# A nanobody against an Hsp20 family protein

Let's begin with the surface that the binder covered. It lay on an Hsp20/alpha crystallin family protein from Thermodesulfobacteriota, and consisted mainly of two stretches of strand and their adjoining loops.

The target: MARDWFWLSCRHEIDRLFDTLVHTAWGQAPGAAPAWSPAVDVVEEDDRYRIEMDLPGVETNDLNITAEPGALRIEGVRRRRLPGGGTRQHLSERPAGPFRRSFRLPSDADPNTVRARLRDGVLVVEIGKRG

The starting nanobody: QVQLVESGGGLVQAGGSLRLSCAASGITFRRYYMAWYRQDPGKQRALVARINNNGYTVYDDSVKGRFTISRDNAKNTVHLQMNSLKPEDTAVYYCNAENLLSDEEYWGQGTQVTVSS

Computed backbone of the complex, before any changes:
């Protein structure tokens, strides 16, 4: 039972290297570098794995979830709100732009069972275990 | 106003081939998992083949090696190449589109495939 590697959550630069390896294995070129890295928790339950990711201000239409044997990629963009007339921005600390997290899944994770829900700025991805 | 429009069904002799096509509109196609389902009378729709948003494919065991699902993200189409057809492949085939972030699925109207012996 390979529980190795699915807890691996890389820092931004390591995420780019890991994502390159995953994209090469999937036959696709790596995407644009992410502008920020959402925080995640990974939980194992009796019959599933659950990933919870903080995505405040991200809409479902700006998310893309790809699940395949051994790999899960969650990517998207947090759009910067365009300033209206008469608006001056004095401080901008909230990250915006593209984001991407890639995870190596255990061999008993069944990518055909993946479901996701975004609510209150938290994305929950559930992945069932195969028998 | 999402629409999935199937084409390519019809009558074919056993051992023959058909290519089903599904044109999608009203969705951001490259984000969707696309699939073909079949329905026998009085039964629930059953998965035949699915292709994720990255091109990874899954097949029902009964069609592996005979059917191939593919997608063209530039044309917003998904296809099912059906080779070595058998009479038991006779069914109504439906195009399905699903993203993983909602309970909403979209379905085409279905296309009949009939394989005569």
């Amino acid at each position: 039972m390979a529980r190795d590697w699915f807890w691996l959550s890389c820092r931004h630069e390591i995420d780019r290297l890991f994502d390159t390896l995953v994209h090469t294995a999937w036959g696709q070129a790596p995407g644009a570098a992410p502008a920020w890295s959402p925080a995640v928790d990974v939980v194992e339950e009796d019959d599933r794995y659950r990933i919870e990711m903080d995505l405040p201000g991200v809409e479902t239409n700006d998310l893309n979830i790809t699940a395949e044997p051994g790999a899960l990629r969650i990517e998207g963009v947090r759009r910067r709100r365009l300033p209206g007339g008469g608006t001056r921005q004095h401080l901008s600390e909230r990250p915006a732009g593209p984001f991407r997290r890639s995870f190596r899944l255990p061999s008993d994770a069944d990518p055909n069972t993946v479901r996701a829900r975004l609510r209150d700025g938290v994305l929950v991805v559930e992945i069932g275990k195969r028998g | 106003q999402v629409q999935l429009v199937e084409s390519g069904g019809g009558l074919v002799q056993a051992g023959g081939s058909l290519r089903l096509s599904c044109a999608a509109s009203g969705i951001t196609f490259r984000r969707y998992y696309m699939a073909w389902y079949r329905q026998d009378p009085g039964k629930q729709r059953a998965l035949v083949a699915r292709i994720n948003n990255n091109g990874y494919t899954v097949y029902d065991d009964s069609v592996k090696g005979r059917f191939t699902i593919s997608r063209d993200n530039a044309k917003n189409t998904v296809h099912l190449q059906m080779n070595s057809l058998k009479p038991e492949d006779t069914a109504v085939y439906y195009c399905n589109a699903e993203n993983l972030l909602s309970d909403e699925e979209y379905w085409g109207q279905g296309t009949q495939v009939t394989v005569s012996s």

On the target, those stretches ran from T60 to P69 and from D110 to R117. Numbering is sequential along each chain, with no antibody scheme. Every structure and outcome here was predicted by a model, and none was checked by experiment.

## Y33→V

The binder's Y33, in CDR1, hydrogen-bonded to the backbone of target I65 and A67. With valine there, predicted affinity decreased sharply, and the model found no reliable pose. Valine is short and lacks a hydroxyl, so it probably could not reach or bond to that strand.

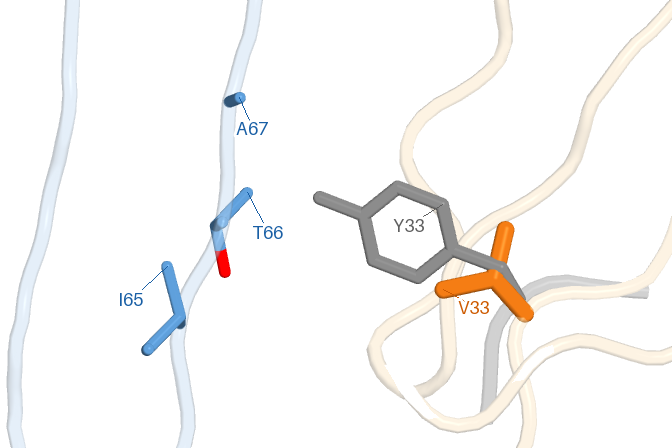
Y33→V beside target I65, T66 and A67, with the old side chain gray, the new one orange and the target blue. Here and below, any dashes link polar atoms that lie close in one sampled model; the text follows the consensus of the predictions, so the two can differ.

## R50→F + Y56→T + L100→V

In CDR2, R50 bonded to the backbone of target N112, while Y56 rested against E68 and P69. In CDR3, L100 lay against target I65 and V114 and paired backbones with A116. This variant was a much poorer predicted binder, its placement uncertain. Losing a hydrogen-bond donor and shrinking two packing side chains could each have contributed.

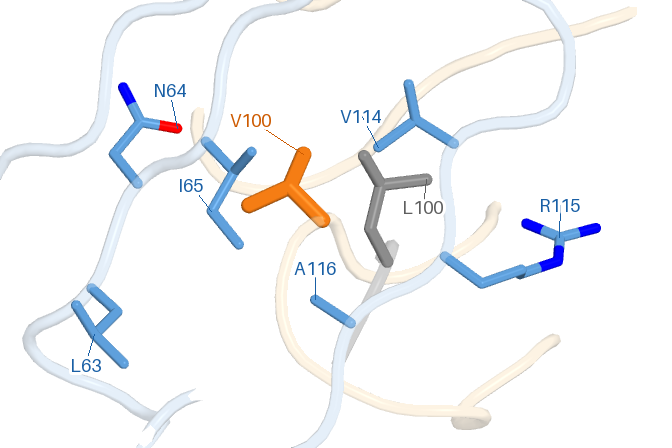
L100→V near target I65, V114 and A116.

## R31→H + Y33→R + L100→E + S102→D

CDR1's R31 bonded to the backbone of target T60 and L63 and touched N61, while CDR3's S102 grazed A116. Y33 and L100 held the contacts we just saw. Predicted affinity fell steeply, with no dependable pose. A charge beside the target's nonpolar I65 and V114 may have been costly, but four edits shared this result.

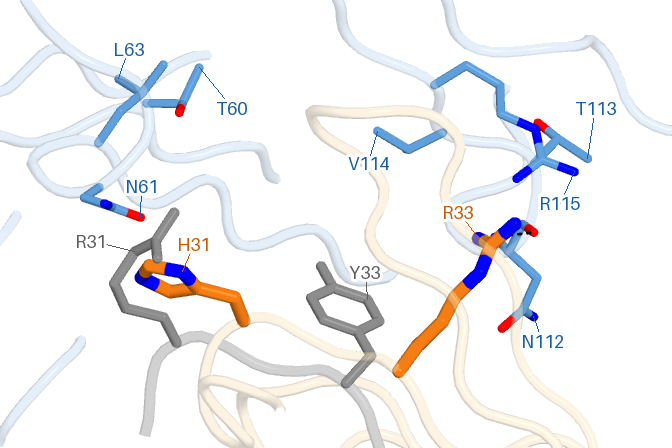
R31→H and Y33→R near target T60, L63 and V114.

## Y33→Q + N53→A + N54→R + S102→I

Alongside Y33 and S102, two CDR2 asparagines changed. N53 bonded to target N64, T66 and the I65 backbone, and N54 touched T66 and bonded to E68. The result was a far poorer predicted binder that could not be placed with confidence. Disrupting several hydrogen bonds along one strand was a plausible cause.

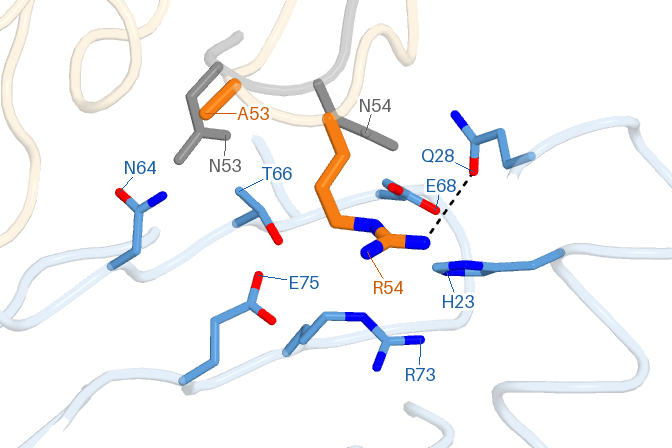
N53→A and N54→R near target N64, T66 and E68.

## V58→N

The binder's V58, in CDR2, leaned against target N112. Predicted affinity increased with this edit, and the variant became the working design. N58 kept the packing and added a hydrogen bond to N112, suggesting that an amide suited this polar neighbor better than a hydrocarbon did.

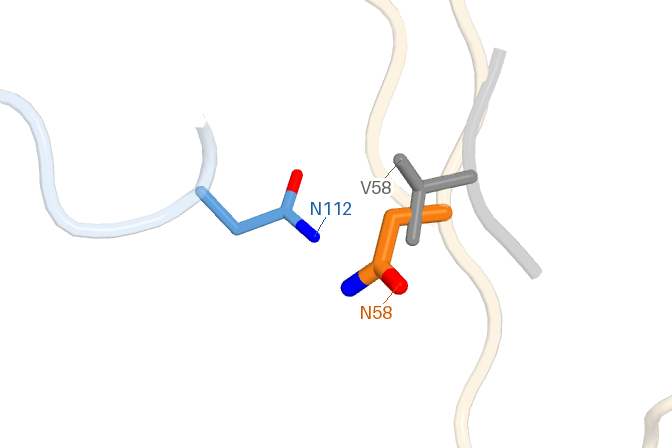
V58→N beside target N112.

## S102→G

The binder's S102 made only glancing contact with target A116. Glycine brought a large decrease in predicted affinity and left the pose in doubt. So faint a contact did not explain this; perhaps serine supported the shape of CDR3.

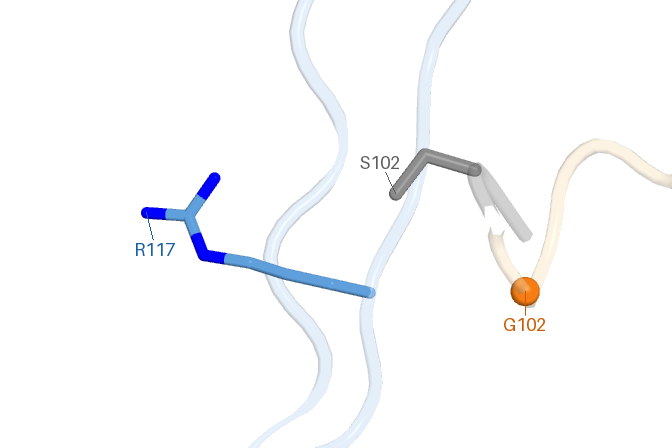
S102→G near target R117.

## R50→K

Here the binder's R50, bonded to the backbone of target N112, gave way to another positive residue. This was a poorer predicted binder than the working design. K50 made the same bond, so the contacts left the difference unexplained.

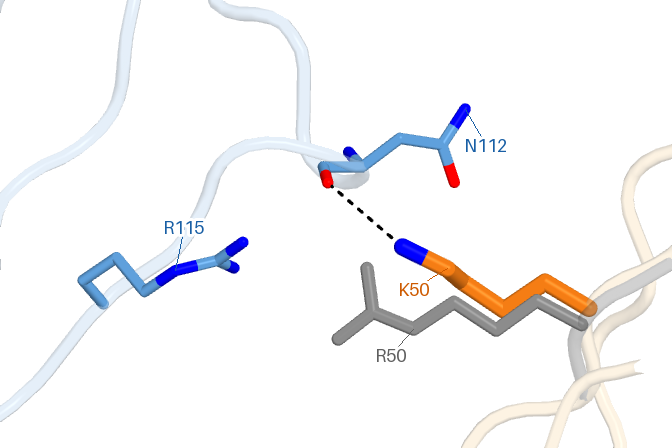
R50→K near target N112 and R115.

## S102→Y

Next the binder's S102, which just brushed target A116, became a bulky aromatic. Predicted affinity dropped a long way, and no trustworthy pose emerged. Since removing the side chain had also been costly, crowding could not be the whole story, and a role in loop shape remained plausible.

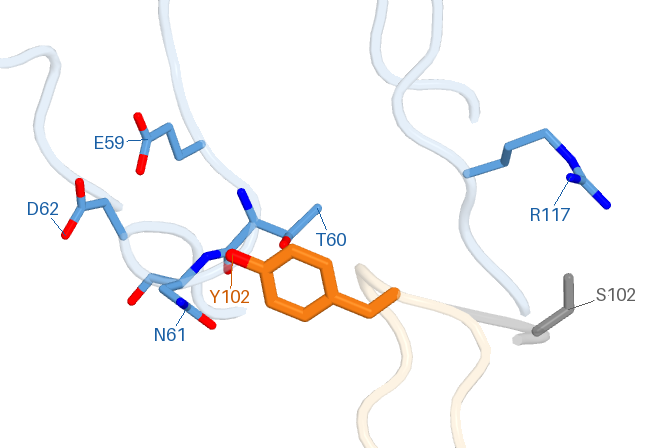
S102→Y near target T60, N61 and R117.

## R31→W + Y33→K + Y56→I + S102→T

In the working design, R31 bonded to the backbone of target N61, and Y33 to that of I65 and A67. Y56 lay on target E68 and P69, and S102 skimmed A116. The combination was a much poorer predicted binder, without a settled pose. Positions 33 and 102 had both proved sensitive alone, so either might have accounted for it.

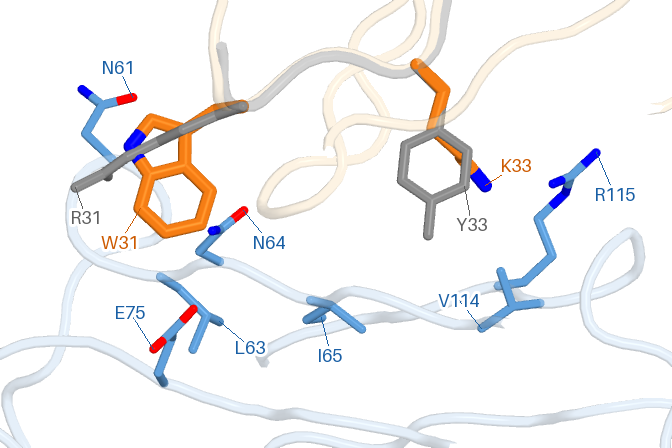
R31→W and Y33→K near target N61, I65 and V114.

## Y56→L + E98→L + L100→N

CDR3's E98 formed a salt bridge with target R115. Y56 covered target E68 and P69, and L100 sat against I65 and V114 while pairing with A116. Predicted affinity decreased greatly, and the placement was unreliable. The edits removed a charge partner and put a polar group by a nonpolar patch, both possible causes.

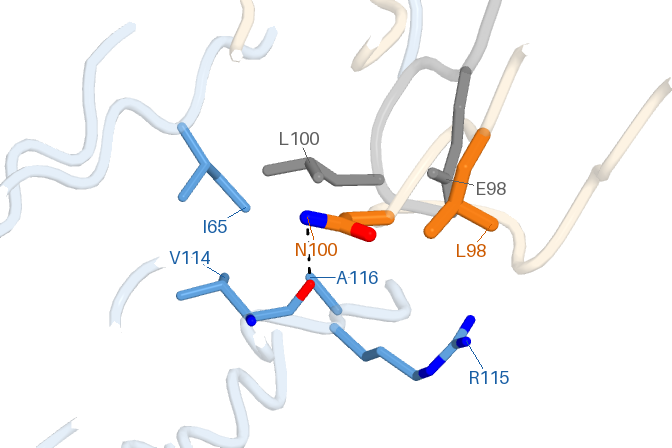
E98→L and L100→N near target I65, V114 and R115.

## R31→H

We saw this edit in a group; now it came alone, replacing an arginine bonded to the backbone of target N61. It gave a better predicted binder, which became the working design.

H31 rested on target T60 and bonded to the L63 backbone, while the binder's R30 took over N61. Y33 traded its bond to target A67 for one to the V114 backbone and packed against N112. R50 lost its bond to target N112, and N53 its bond to N64. The gain may therefore have come from the whole interface resettling.

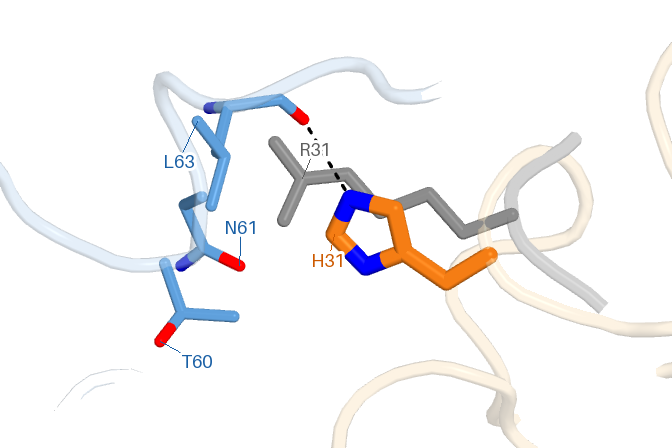
R31→H beside target T60, N61 and L63.

## Y33→Q + N52→L + D103→Q

Y33 now lay against target N112 and R115 and bonded to the V114 backbone. CDR2's N52 bonded to the backbone of target A67 and P111, and CDR3's D103 formed a salt bridge with R117. Predicted affinity plunged, leaving no credible pose. A ring, an amide and a charge had all been replaced, and each could have mattered.

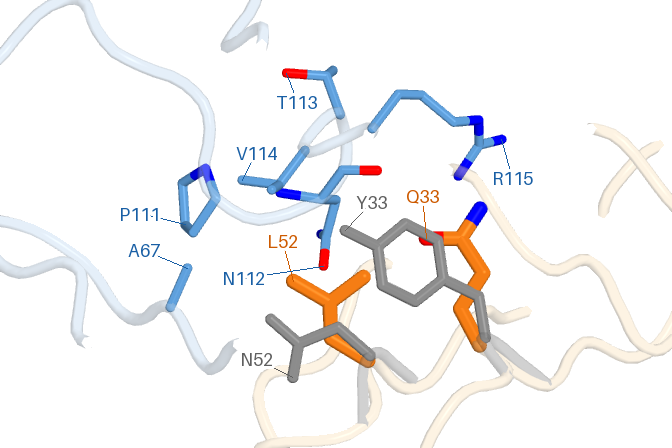
Y33→Q and N52→L near target A67, P111 and V114.

## Y56→V + N99→D + L101→Y

Y56 packed against target P69, P111 and N112. In CDR3, N99 hardly reached target R115, and L101 nestled against T60 and A116. This was a far poorer predicted binder, and its pose was doubtful. Valine may have covered too little, or tyrosine needed too much room.

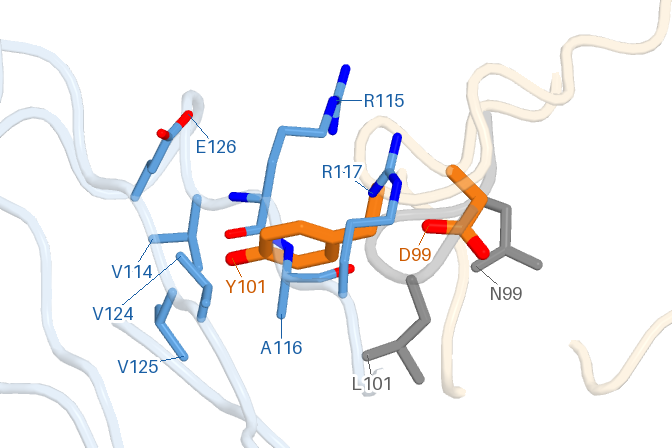
N99→D and L101→Y near target R115, A116 and R117.

## R30→N + N54→A + L100→I

CDR1's R30 bonded to the backbone of target N61, and N54 touched T66. L100 lay on target I65 and bonded through its own backbone to A116 and R117. Predicted affinity increased, and all three edits entered the working design.

N30 bonded to target N64, while A54 barely met the strand. I100 kept both backbone bonds and packed against target V114, and Y56 gained a bond to R130. Isoleucine's preference for extended backbones may have helped, though no edit was tested alone.

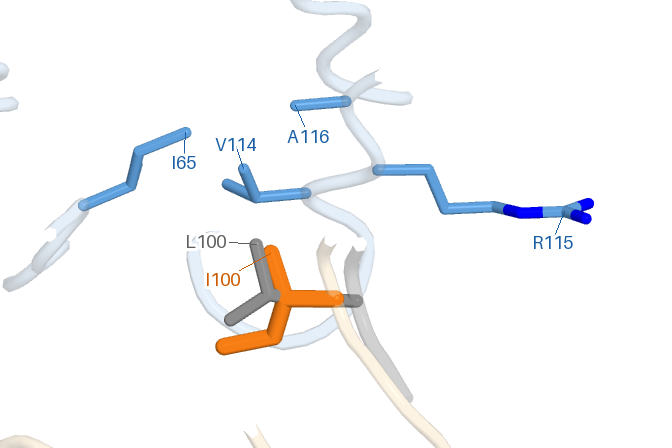
L100→I beside target I65, V114 and A116.

## D103→W

The binder's D103 formed a salt bridge with target R117. With tryptophan, the variant was a much poorer predicted binder. W103 lay against target R115, but the salt bridge was gone, as were the backbone bonds from I100 and S102 to R117 and the contact of L101 with L63. The charge pair had probably helped hold CDR3 in place.

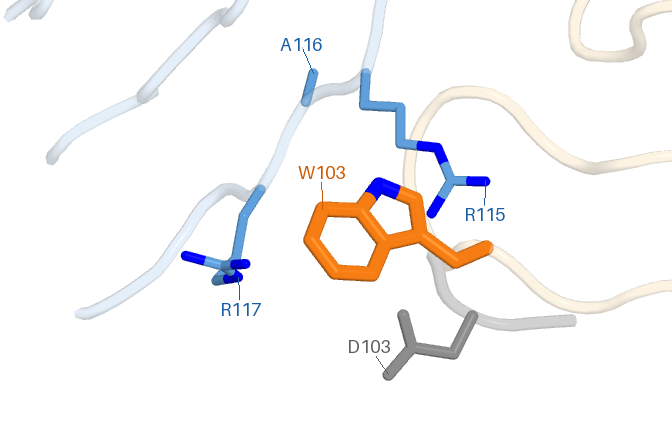
D103→W near target R115, A116 and R117.

## H31→K + R50→K + T57→A + N99→A

H31 bonded to the backbone of target L63. R50 and its CDR2 neighbor T57 only grazed target N112, and N99 had no consistent contact. Predicted affinity rose, making this the working design.

K31 bonded to the backbone of target T60, N61 and L63, where its flexible amine could plausibly reach several carbonyls. K50 and N52 gained bonds to target N112, while both alanines contributed little contact. R50→K alone had lowered predicted affinity earlier, so either the context had changed its effect or the other edits outweighed it.

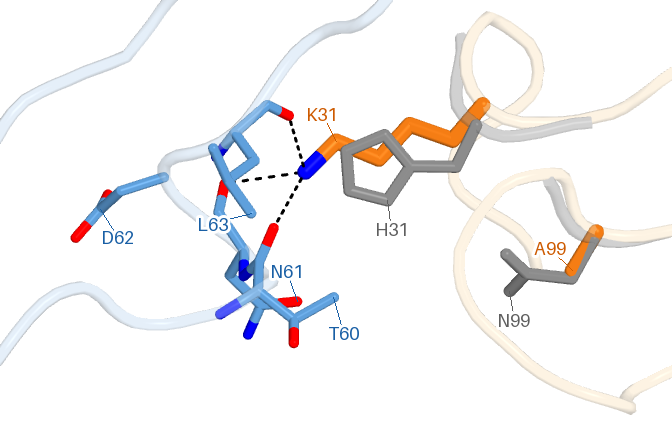
H31→K and N99→A, with target T60, N61 and L63.

## The resulting design

That variant was the best overall, a far better predicted binder than the start, with a confidently modelled interface. It carried R30→N + R31→K + R50→K + N54→A + T57→A + V58→N + N99→A + L100→I.

Its sequence: QVQLVESGGGLVQAGGSLRLSCAASGITFNKYYMAWYRQDPGKQRALVAKINNAGYANYDDSVKGRFTISRDNAKNTVHLQMNSLKPEDTAVYYCNAEAILSDEEYWGQGTQVTVSS

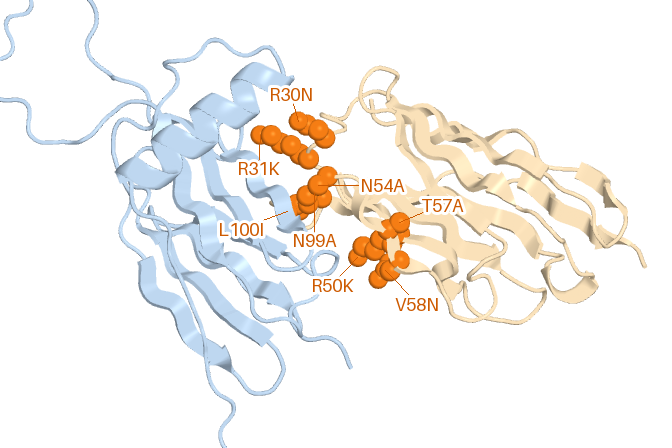
The whole complex, with the target pale blue, the binder pale orange and side chains that differ from the start as orange spheres.

## What this target wants

The predictions favored hydrogen bonds to the target's exposed backbone: a donor at binder position 31 for T60 to L63, tyrosine at 33 for V114, and asparagines at 52 and 53 for A67 and I65. Around target N112 they favored a polar residue at binder position 58, with Y56 spread over the nearby prolines.

In CDR3, they favored aliphatic residues at 100 and 101, pairing backbones with target A116 and covering L63 and I65. They also favored serine at 102, and aspartate at 103 opposite target R117.

The predictions argued most directly against shrinking the binder's Y33, swapping S102 for glycine or tyrosine, and trading the D103 salt bridge for bulk. Replacing Y56 or making position 100 polar also looked unfavorable, but that evidence came only from combined edits.